Q: The target is a TIGR01244 family phosphatase from Pseudomonadota: MSEKPDETQWKAVTDDFAVMGQLQPGDIDALAAAGFGAIICNRPDGEAPDEPQFDAIGEAARNAGLQARYIPVSNQVGLTPENVADMKAALAELPKPVLAYCRSGARSAKLYEAAQG

The starting nanobody, numbered sequentially along its chain, is: QVQLVESGGGLVQAGDSLRVSCAGSGFTFRMYAMGWFRQAPGKEREFVASIGILGRTDYADSVRGRFTISRDNAESMMYLQMNSLKPEDTAVYYCAATKRSSGSLDSEEEYAYWGQGTQVTVSS

Predicted complex (target, then binder):
Amino acid sequence: MSEKPDETQWKAVTDDFAVMGQLQPGDIDALAAAGFGAIICNRPDGEAPDEPQFDAIGEAARNAGLQARYIPVSNQVGLTPENVADMKAALAELPKPVLAYCRSGARSAKLYEAAQG
Amino acid sequence: QVQLVESGGGLVQAGDSLRVSCAGSGFTFRMYAMGWFRQAPGKEREFVASIGILGRTDYADSVRGRFTISRDNAESMMYLQMNSLKPEDTAVYYCAATKRSSGSLDSEEEYAYWGQGTQVTVSS
């Protein structure tokens, strides 16, 4: 079964921040071409055994000239003071626009909103 | 305010090629998925092609292999290159855009913004 990027589950939250479903390493060049400066992975490694772990996404980002951060948010635990603080720091540091992803983008959007507060 | 303006429609002969364009303004173009829909006289509007924010494309079966959707984020433009045109391609072609999707980009309900349309007429 082909694992396609989930462009059908995405949202432009602001002019500088979007959320999306699961990315593949092959999507990273497209993100660079679209003008994104950075990626945030909010999907914990191992949540979906057949999906790429963050190391693969991070390597693809480096090769494409993008910065990448790993700020996992599990569905079981949800938002924590730690991952909210990590998100605040990442959003302050990373070049814009930023794309964050998880399975569908929903956790990424919630974390973004919490990081604004 | 989001605005989408189609152009490039016209009258062509079967077998010809034509490129229609959609200019976007009032929004951050690269952050939106885009689509083309068309409506022939007396018919319901139907999906033609879509292009996501990562550049992935989809096509209606009736145009696959003949039409190519593309986008130029630097110019805030989307294009539809239509090759090997047939009289059945005659329609008003609409540009559409959305800042979010929770499903397939081939459904017009996913798109929040629409252009006025440009007429393409293919004579036999």
């Amino acid at each position: 079964m082909s694992e396609k990027p989930d462009e059908t589950q995405w949202k432009a939250v602001t002019d500088d921040f979007a959320v999306m479903g699961q990315l593949q390493p092959g999507d990273i060049d497209a993100l660079a071409a679209a003008g994104f400066g950075a990626i945030i992975c909010n999907r914990p490694d191992g949540e979906a055994p057949d999906e790429p772990q963050f190391d693969a996404i991070g390597e693809a980002a480096r090769n494409a000239g993008l910065q990448a951060r790993y700020i996992p948010v599990s569905n079981q635990v949800g938002l924590t003071p730690e991952n909210v603080a990590d998100m605040k720091a990442a959003l302050a540091e990373l070049p814009k626009p930023v794309l964050a992803y998880c399975r569908s983008g929903a956790r990424s959007a919630k974390l973004y909103e919490a990081a604004q507060g | 305010q989001v605005q989408l303006v189609e152009s490039g429609g016209g009258l062509v002969q079967a077998g010809d090629s034509l490129r229609v364009s959609c200019a976007g303004s009032g929004f951050t173009f690269r952050m939106y998925a885009m689509g083309w829909f068309r409506q022939a006289p007396g018919k319901e509007r139907e999906f033609v092609a879509s292009i996501g924010i990562l550049g992935r494309t989809d096509y209606a079966d009736s145009v696959r292999g003949r039409f190519t959707i593309s986008r130029d984020n630097a110019e805030s433009m989307m294009y539809l290159q239509m090759n090997s045109l047939k009289p059945e391609d005659t329609a008003v072609y609409y540009c559409a855009a959305t800042k979010r999707s929770s499903g397939s980009l081939d459904s017009e309900e996913e798109y929040a913004y629409w252009g006025q349309g440009t007429q393409v007429t293919v004579s036999s």

A: All structures and binding effects here are computed, not measured.

Q: How would S101T+S104R change the binder's engagement with the target?

A: Predicted engagement is about unchanged. In CDR3, Thr101 keeps the packing and backbone hydrogen bond with target Trp10 but loses serine's contacts with Thr8, which may be dispensable. Position 104 goes from grazing Thr8 to making no lasting contact. The starting design remains the incumbent.

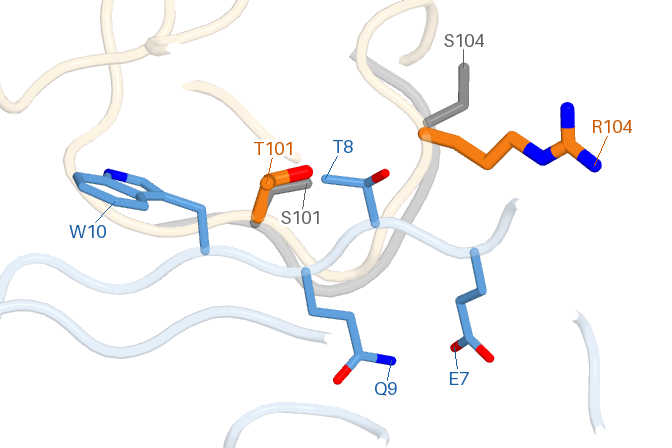
S101T+S104R beside target Glu7, Thr8, Gln9 and Trp10, with old side chains gray, new ones orange and target residues blue. Throughout, dashed lines are the polar contacts of just the one model drawn; the text follows the consensus of the predictions, so the two can differ.

Q: Does T28Y+G55A improve binding?

A: No, it is predicted to be roughly neutral and is not kept. In CDR1, Tyr28 still rests against target Asp15 but lacks threonine's hydrogen bond. In CDR2, Ala55 gives up only a faint contact with target Glu7.

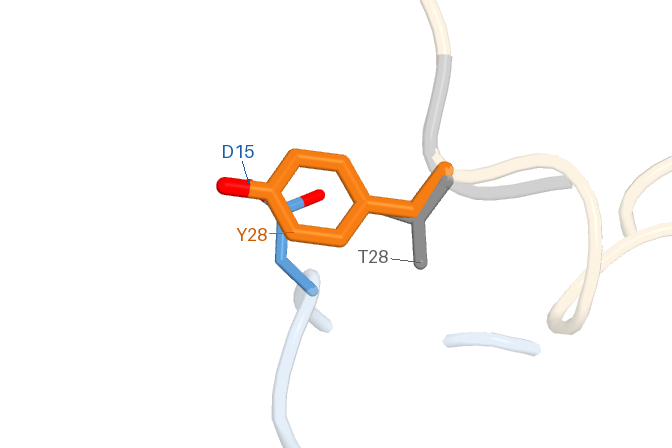
T28Y beside target Asp15.

Q: What does L54T+L105S do to binding?

A: It sharply weakens predicted binding, leaving no reliable pose. CDR2's Leu54 lies against target Glu7, Met20, Asp27 and Leu31, a partly hydrophobic patch that a shorter, polar threonine probably covers poorly. Leu105 has no steady target contact, though losing it could disturb CDR3.

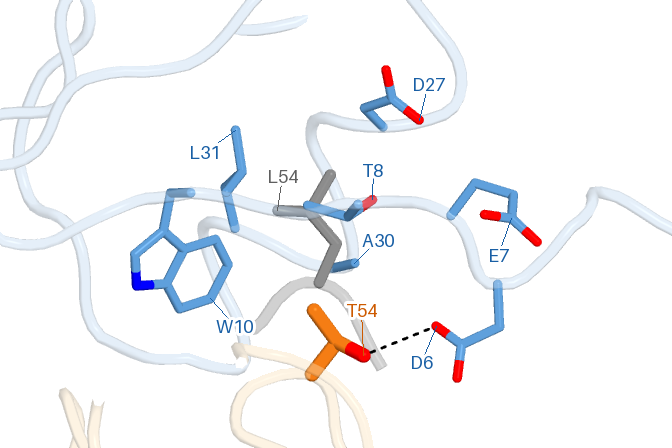
L54T near target Glu7, Trp10, Asp27 and Leu31.

Q: How would T28R+Y32S change engagement?

A: Modelled engagement falls steeply, with no dependable pose. The binder's Thr28 hydrogen bonds to target Asp15, while Tyr32 only brushes target Trp10. The ring may support CDR1's shape, but the contacts alone do not explain the loss.

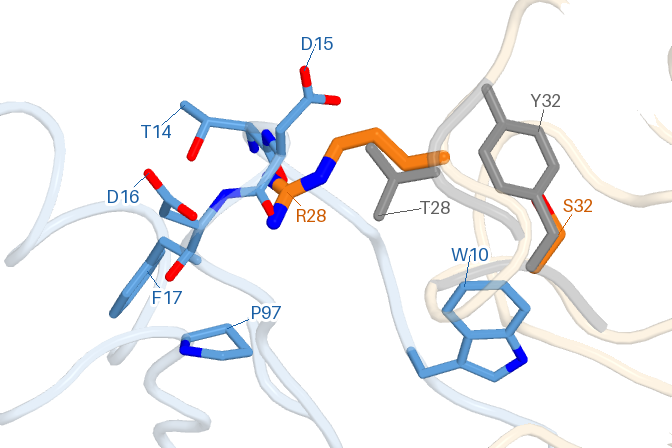
T28R+Y32S overlaid on the earlier pose, near target Trp10 and Asp15.

Q: Does R30M+G52F improve binding?

A: No, predicted binding is far worse, and the binder finds no convincing placement. Its Arg30 skims target Ala34 and Pro97, and Gly52 skims Glu7. A bulky ring replacing glycine might crowd CDR2, although neither substitution appears alone.

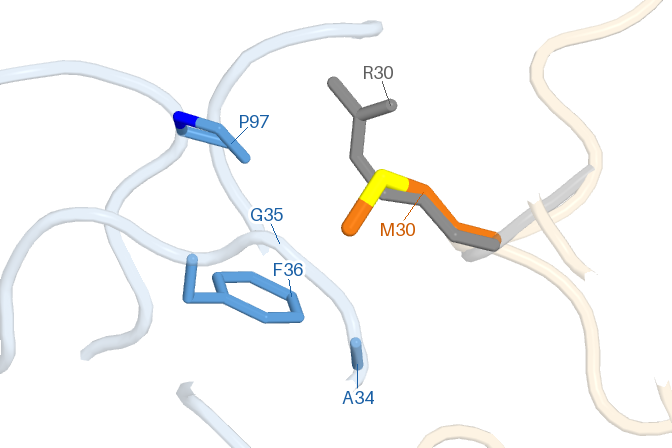
R30M overlaid on the earlier pose, near target Ala34, Gly35, Phe36 and Pro97.

Q: What does G55D+S104P do to binding?

A: Nothing notable in the prediction, so the incumbent stays. Asp55 loses glycine's light touch on target Glu7, and Pro104 grazes Glu7 where serine grazed Thr8. Both binder positions seem peripheral.

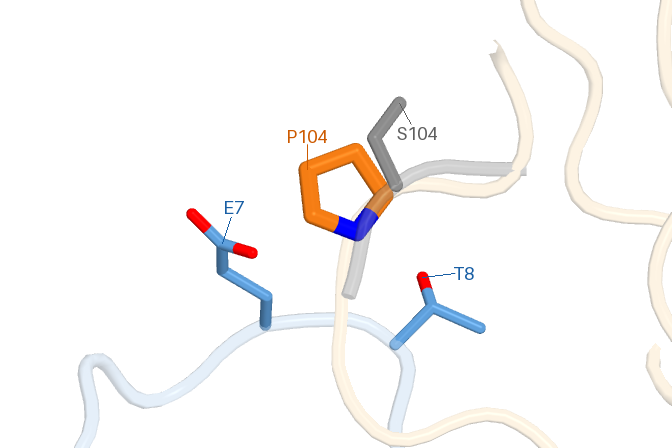
S104P beside target Glu7 and Thr8.

Q: How would R100K+S101Y change engagement?

A: It strengthens predicted engagement and becomes the incumbent. Lys100 packs against target Lys11, as arginine did. Tyr101 gives up Thr8, keeps both contacts with Trp10 and adds a backbone hydrogen bond with target Gln9. The binder's Ala33 leaves Trp10, while its Met31 backbone gains a hydrogen bond there. The pair may seat the loops better along this target strand.

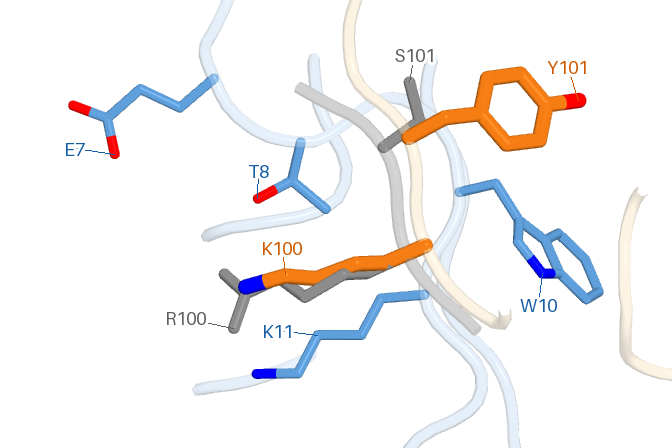
R100K+S101Y beside target Glu7, Thr8, Trp10 and Lys11.

Q: Does K99M+Y101Q improve binding?

A: No, computed binding is much worse. Met99 keeps the backbone pairing with target Ala12 but loses the backbone hydrogen bond to Trp10. Gln101 holds Trp10 but releases Gln9, and the binder's Met31 also loses its bond to Trp10. These side chains may matter by positioning the backbone.

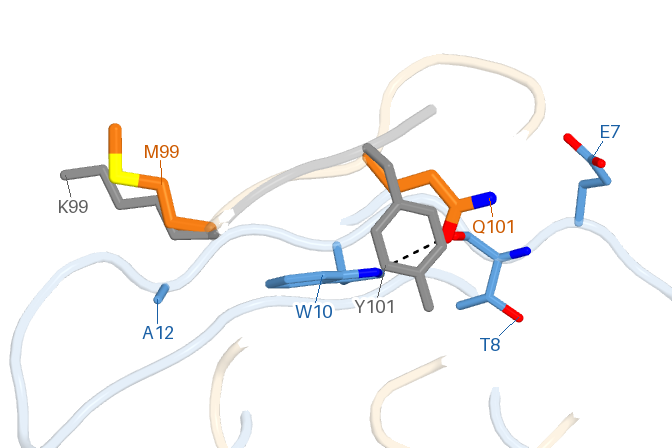
K99M+Y101Q near target Thr8, Trp10 and Ala12.

Q: What does R30S+R56Y do to binding?

A: It weakens predicted binding. Ser30 trades packing on target Pro97 for a hydrogen bond to the Ala34 backbone. In CDR2, neutral Tyr56 replaces arginine's salt bridge to target Asp27 with a hydrogen bond, plausibly a poorer match for that acid. The bonds from binder Thr28 to Asp15 and Tyr101 to Gln9 also disappear.

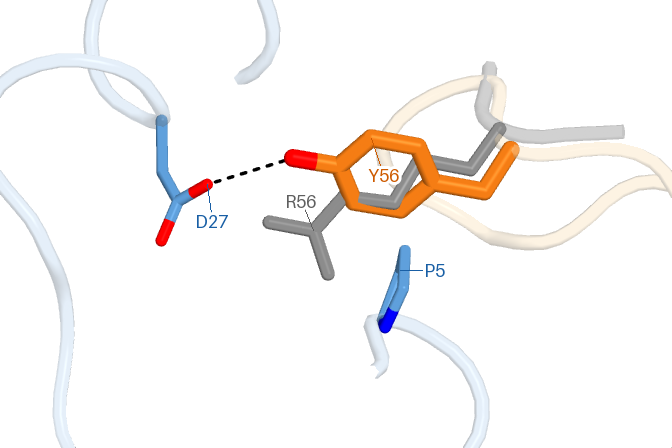
R56Y beside target Pro5 and Asp27.

Q: How would T28E+Y101N change engagement?

A: Predicted engagement weakens, and the pose shifts. Glu28 touches target Asp15 without threonine's hydrogen bond, bringing like charges together. Asn101 keeps Trp10 but exchanges the Gln9 bond for one to Thr8's backbone. The binder's Met31 loses its Trp10 bond, and new packing of Met31 on Phe17 and Ala33 on Trp10 apparently cannot compensate.

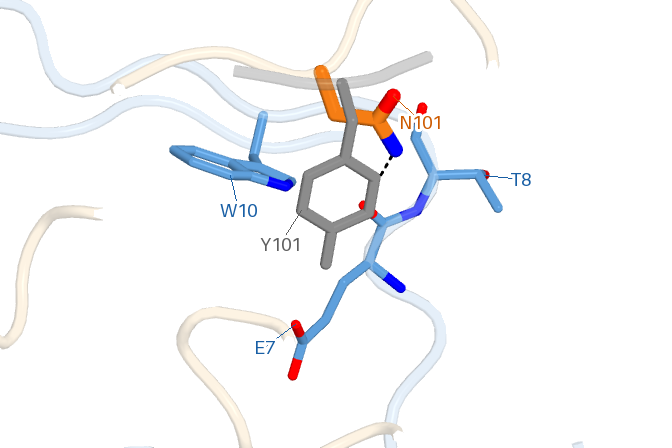
Y101N beside target Glu7, Thr8 and Trp10.

Q: Does I53Y+Y101L improve binding?

A: No, it is predicted to be far worse, with no trustworthy pose. CDR2's Ile53 fits against target Trp10 and Met20, where tyrosine may be too large. Leu101 also removes an aromatic partner for Trp10, so either could be responsible.

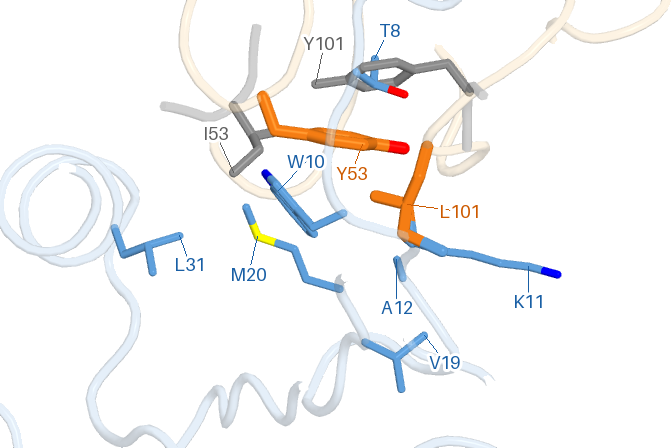
I53Y+Y101L near target Trp10, Met20 and Leu31.

Q: What does I53V+S102T do to binding?

A: It greatly weakens modelled binding, and no pose is credible. Valine is one carbon shorter and may underfill the space by target Trp10 and Met20. In CDR3, Ser102 hydrogen bonds to the backbone of target Glu7, which threonine's extra methyl might hinder.

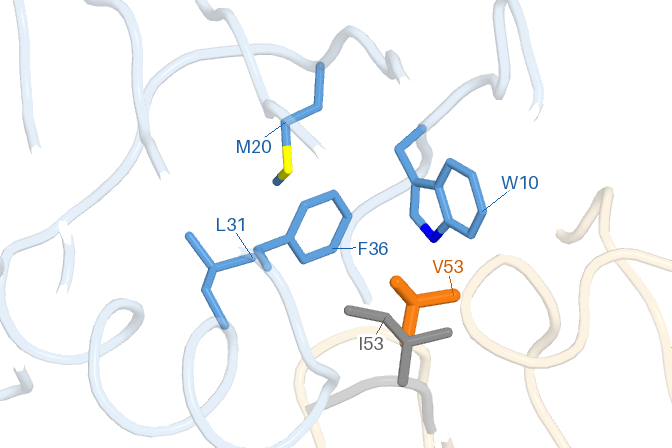
I53V near target Trp10, Met20, Leu31 and Phe36.

Q: How would R30L+K99Y change engagement?

A: It strengthens predicted engagement and becomes the incumbent. Where Arg30 packed only against target Pro97, Leu30 covers Ala34, Gly35, Phe36 and Pro97, a nonpolar patch that should suit leucine. Tyr99 preserves the backbone bonds to target Trp10 and Ala12. The binder's Met31 gains Asp15 and Asp16, and its Thr28 bond moves to Asp15's backbone. The gain belongs to the pair.

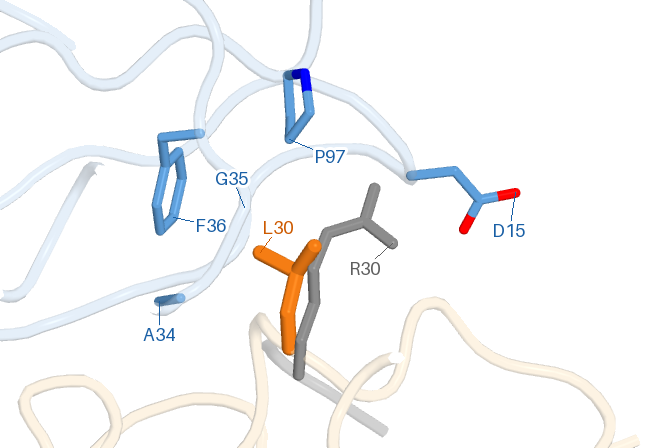
R30L near target Ala34, Gly35, Phe36 and Pro97.

Q: Does M31L+Y99V improve binding?

A: No, predicted binding is worse. Branched Leu31 keeps target Ala12, Asp15 and Phe36, but loses Asp16, Phe17, Ala18 and Pro97, perhaps lacking methionine's flexible reach. Val99 still pairs with Ala12 and now packs against it, but both binder positions lose their backbone bonds to Trp10.

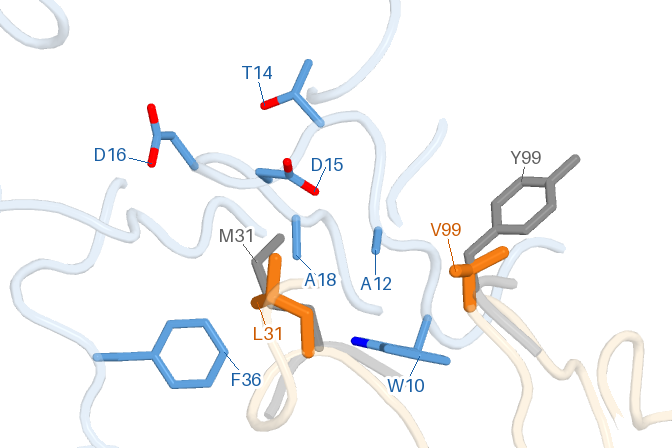
M31L+Y99V near target Trp10, Ala12, Asp15 and Phe36.

Q: What does I53Y+Y99R do to binding?

A: It weakens predicted binding severely, leaving the pose unresolved. Tyrosine again replaces the binder's Ile53 against target Trp10, adding to the suspicion of crowding. Arg99 could also unsettle the backbone bonds to Trp10 and Ala12.

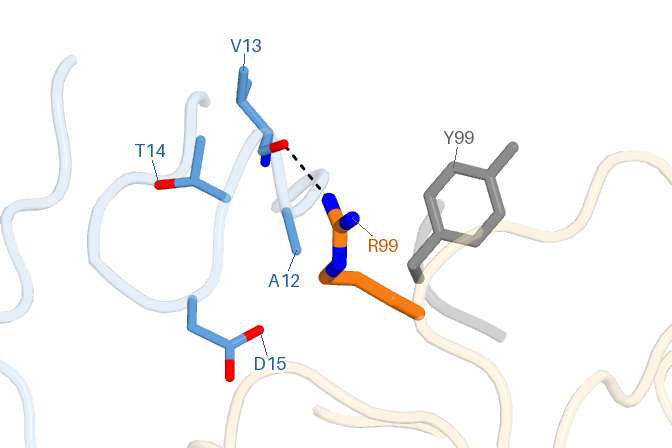
Y99R near target Ala12, Val13, Thr14 and Asp15.

Q: Which design is best overall?

A: The incumbent, carrying R30L+K99Y+R100K+S101Y. It is predicted to bind far better than the start, with moderate confidence in its interface: QVQLVESGGGLVQAGDSLRVSCAGSGFTFLMYAMGWFRQAPGKEREFVASIGILGRTDYADSVRGRFTISRDNAESMMYLQMNSLKPEDTAVYYCAATYKYSGSLDSEEEYAYWGQGTQVTVSS

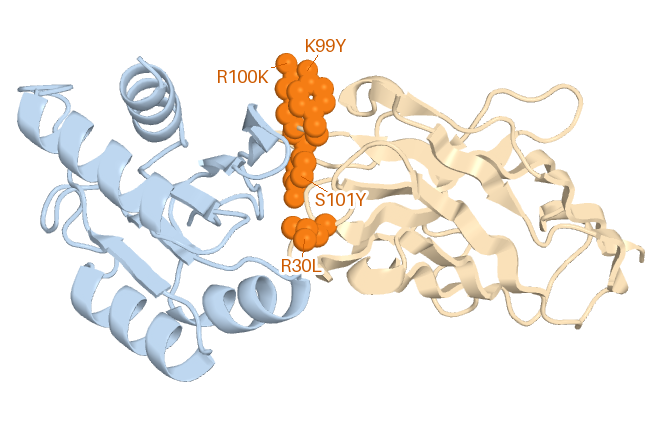
The final complex, with the target pale blue, the binder pale orange and side chains differing from the start as orange spheres.

Q: What does this target want from a binder?

A: The predictions favor backbone hydrogen bonds along target Trp10 to Ala12, surrounded by nonpolar packing. Binder Tyr99 and Tyr101 supply that pairing, with Lys100 against Lys11. In CDR1, they favor leucine at 30 for the patch around target Phe36 and Pro97, flexible methionine at 31, and threonine at 28 to bond with Asp15. In CDR2, they favor isoleucine at 53 against target Trp10, leucine at 54 against Met20 and Leu31, and a positive arginine at 56 opposite Asp27.

Positions 55 and 104 look tolerant. The predictions argue against resizing Ile53, making 54 polar, placing an acid at 28, removing the charge at 56, or disturbing the backbone bonds to Trp10. Because substitutions come in pairs, each single-position preference remains an inference.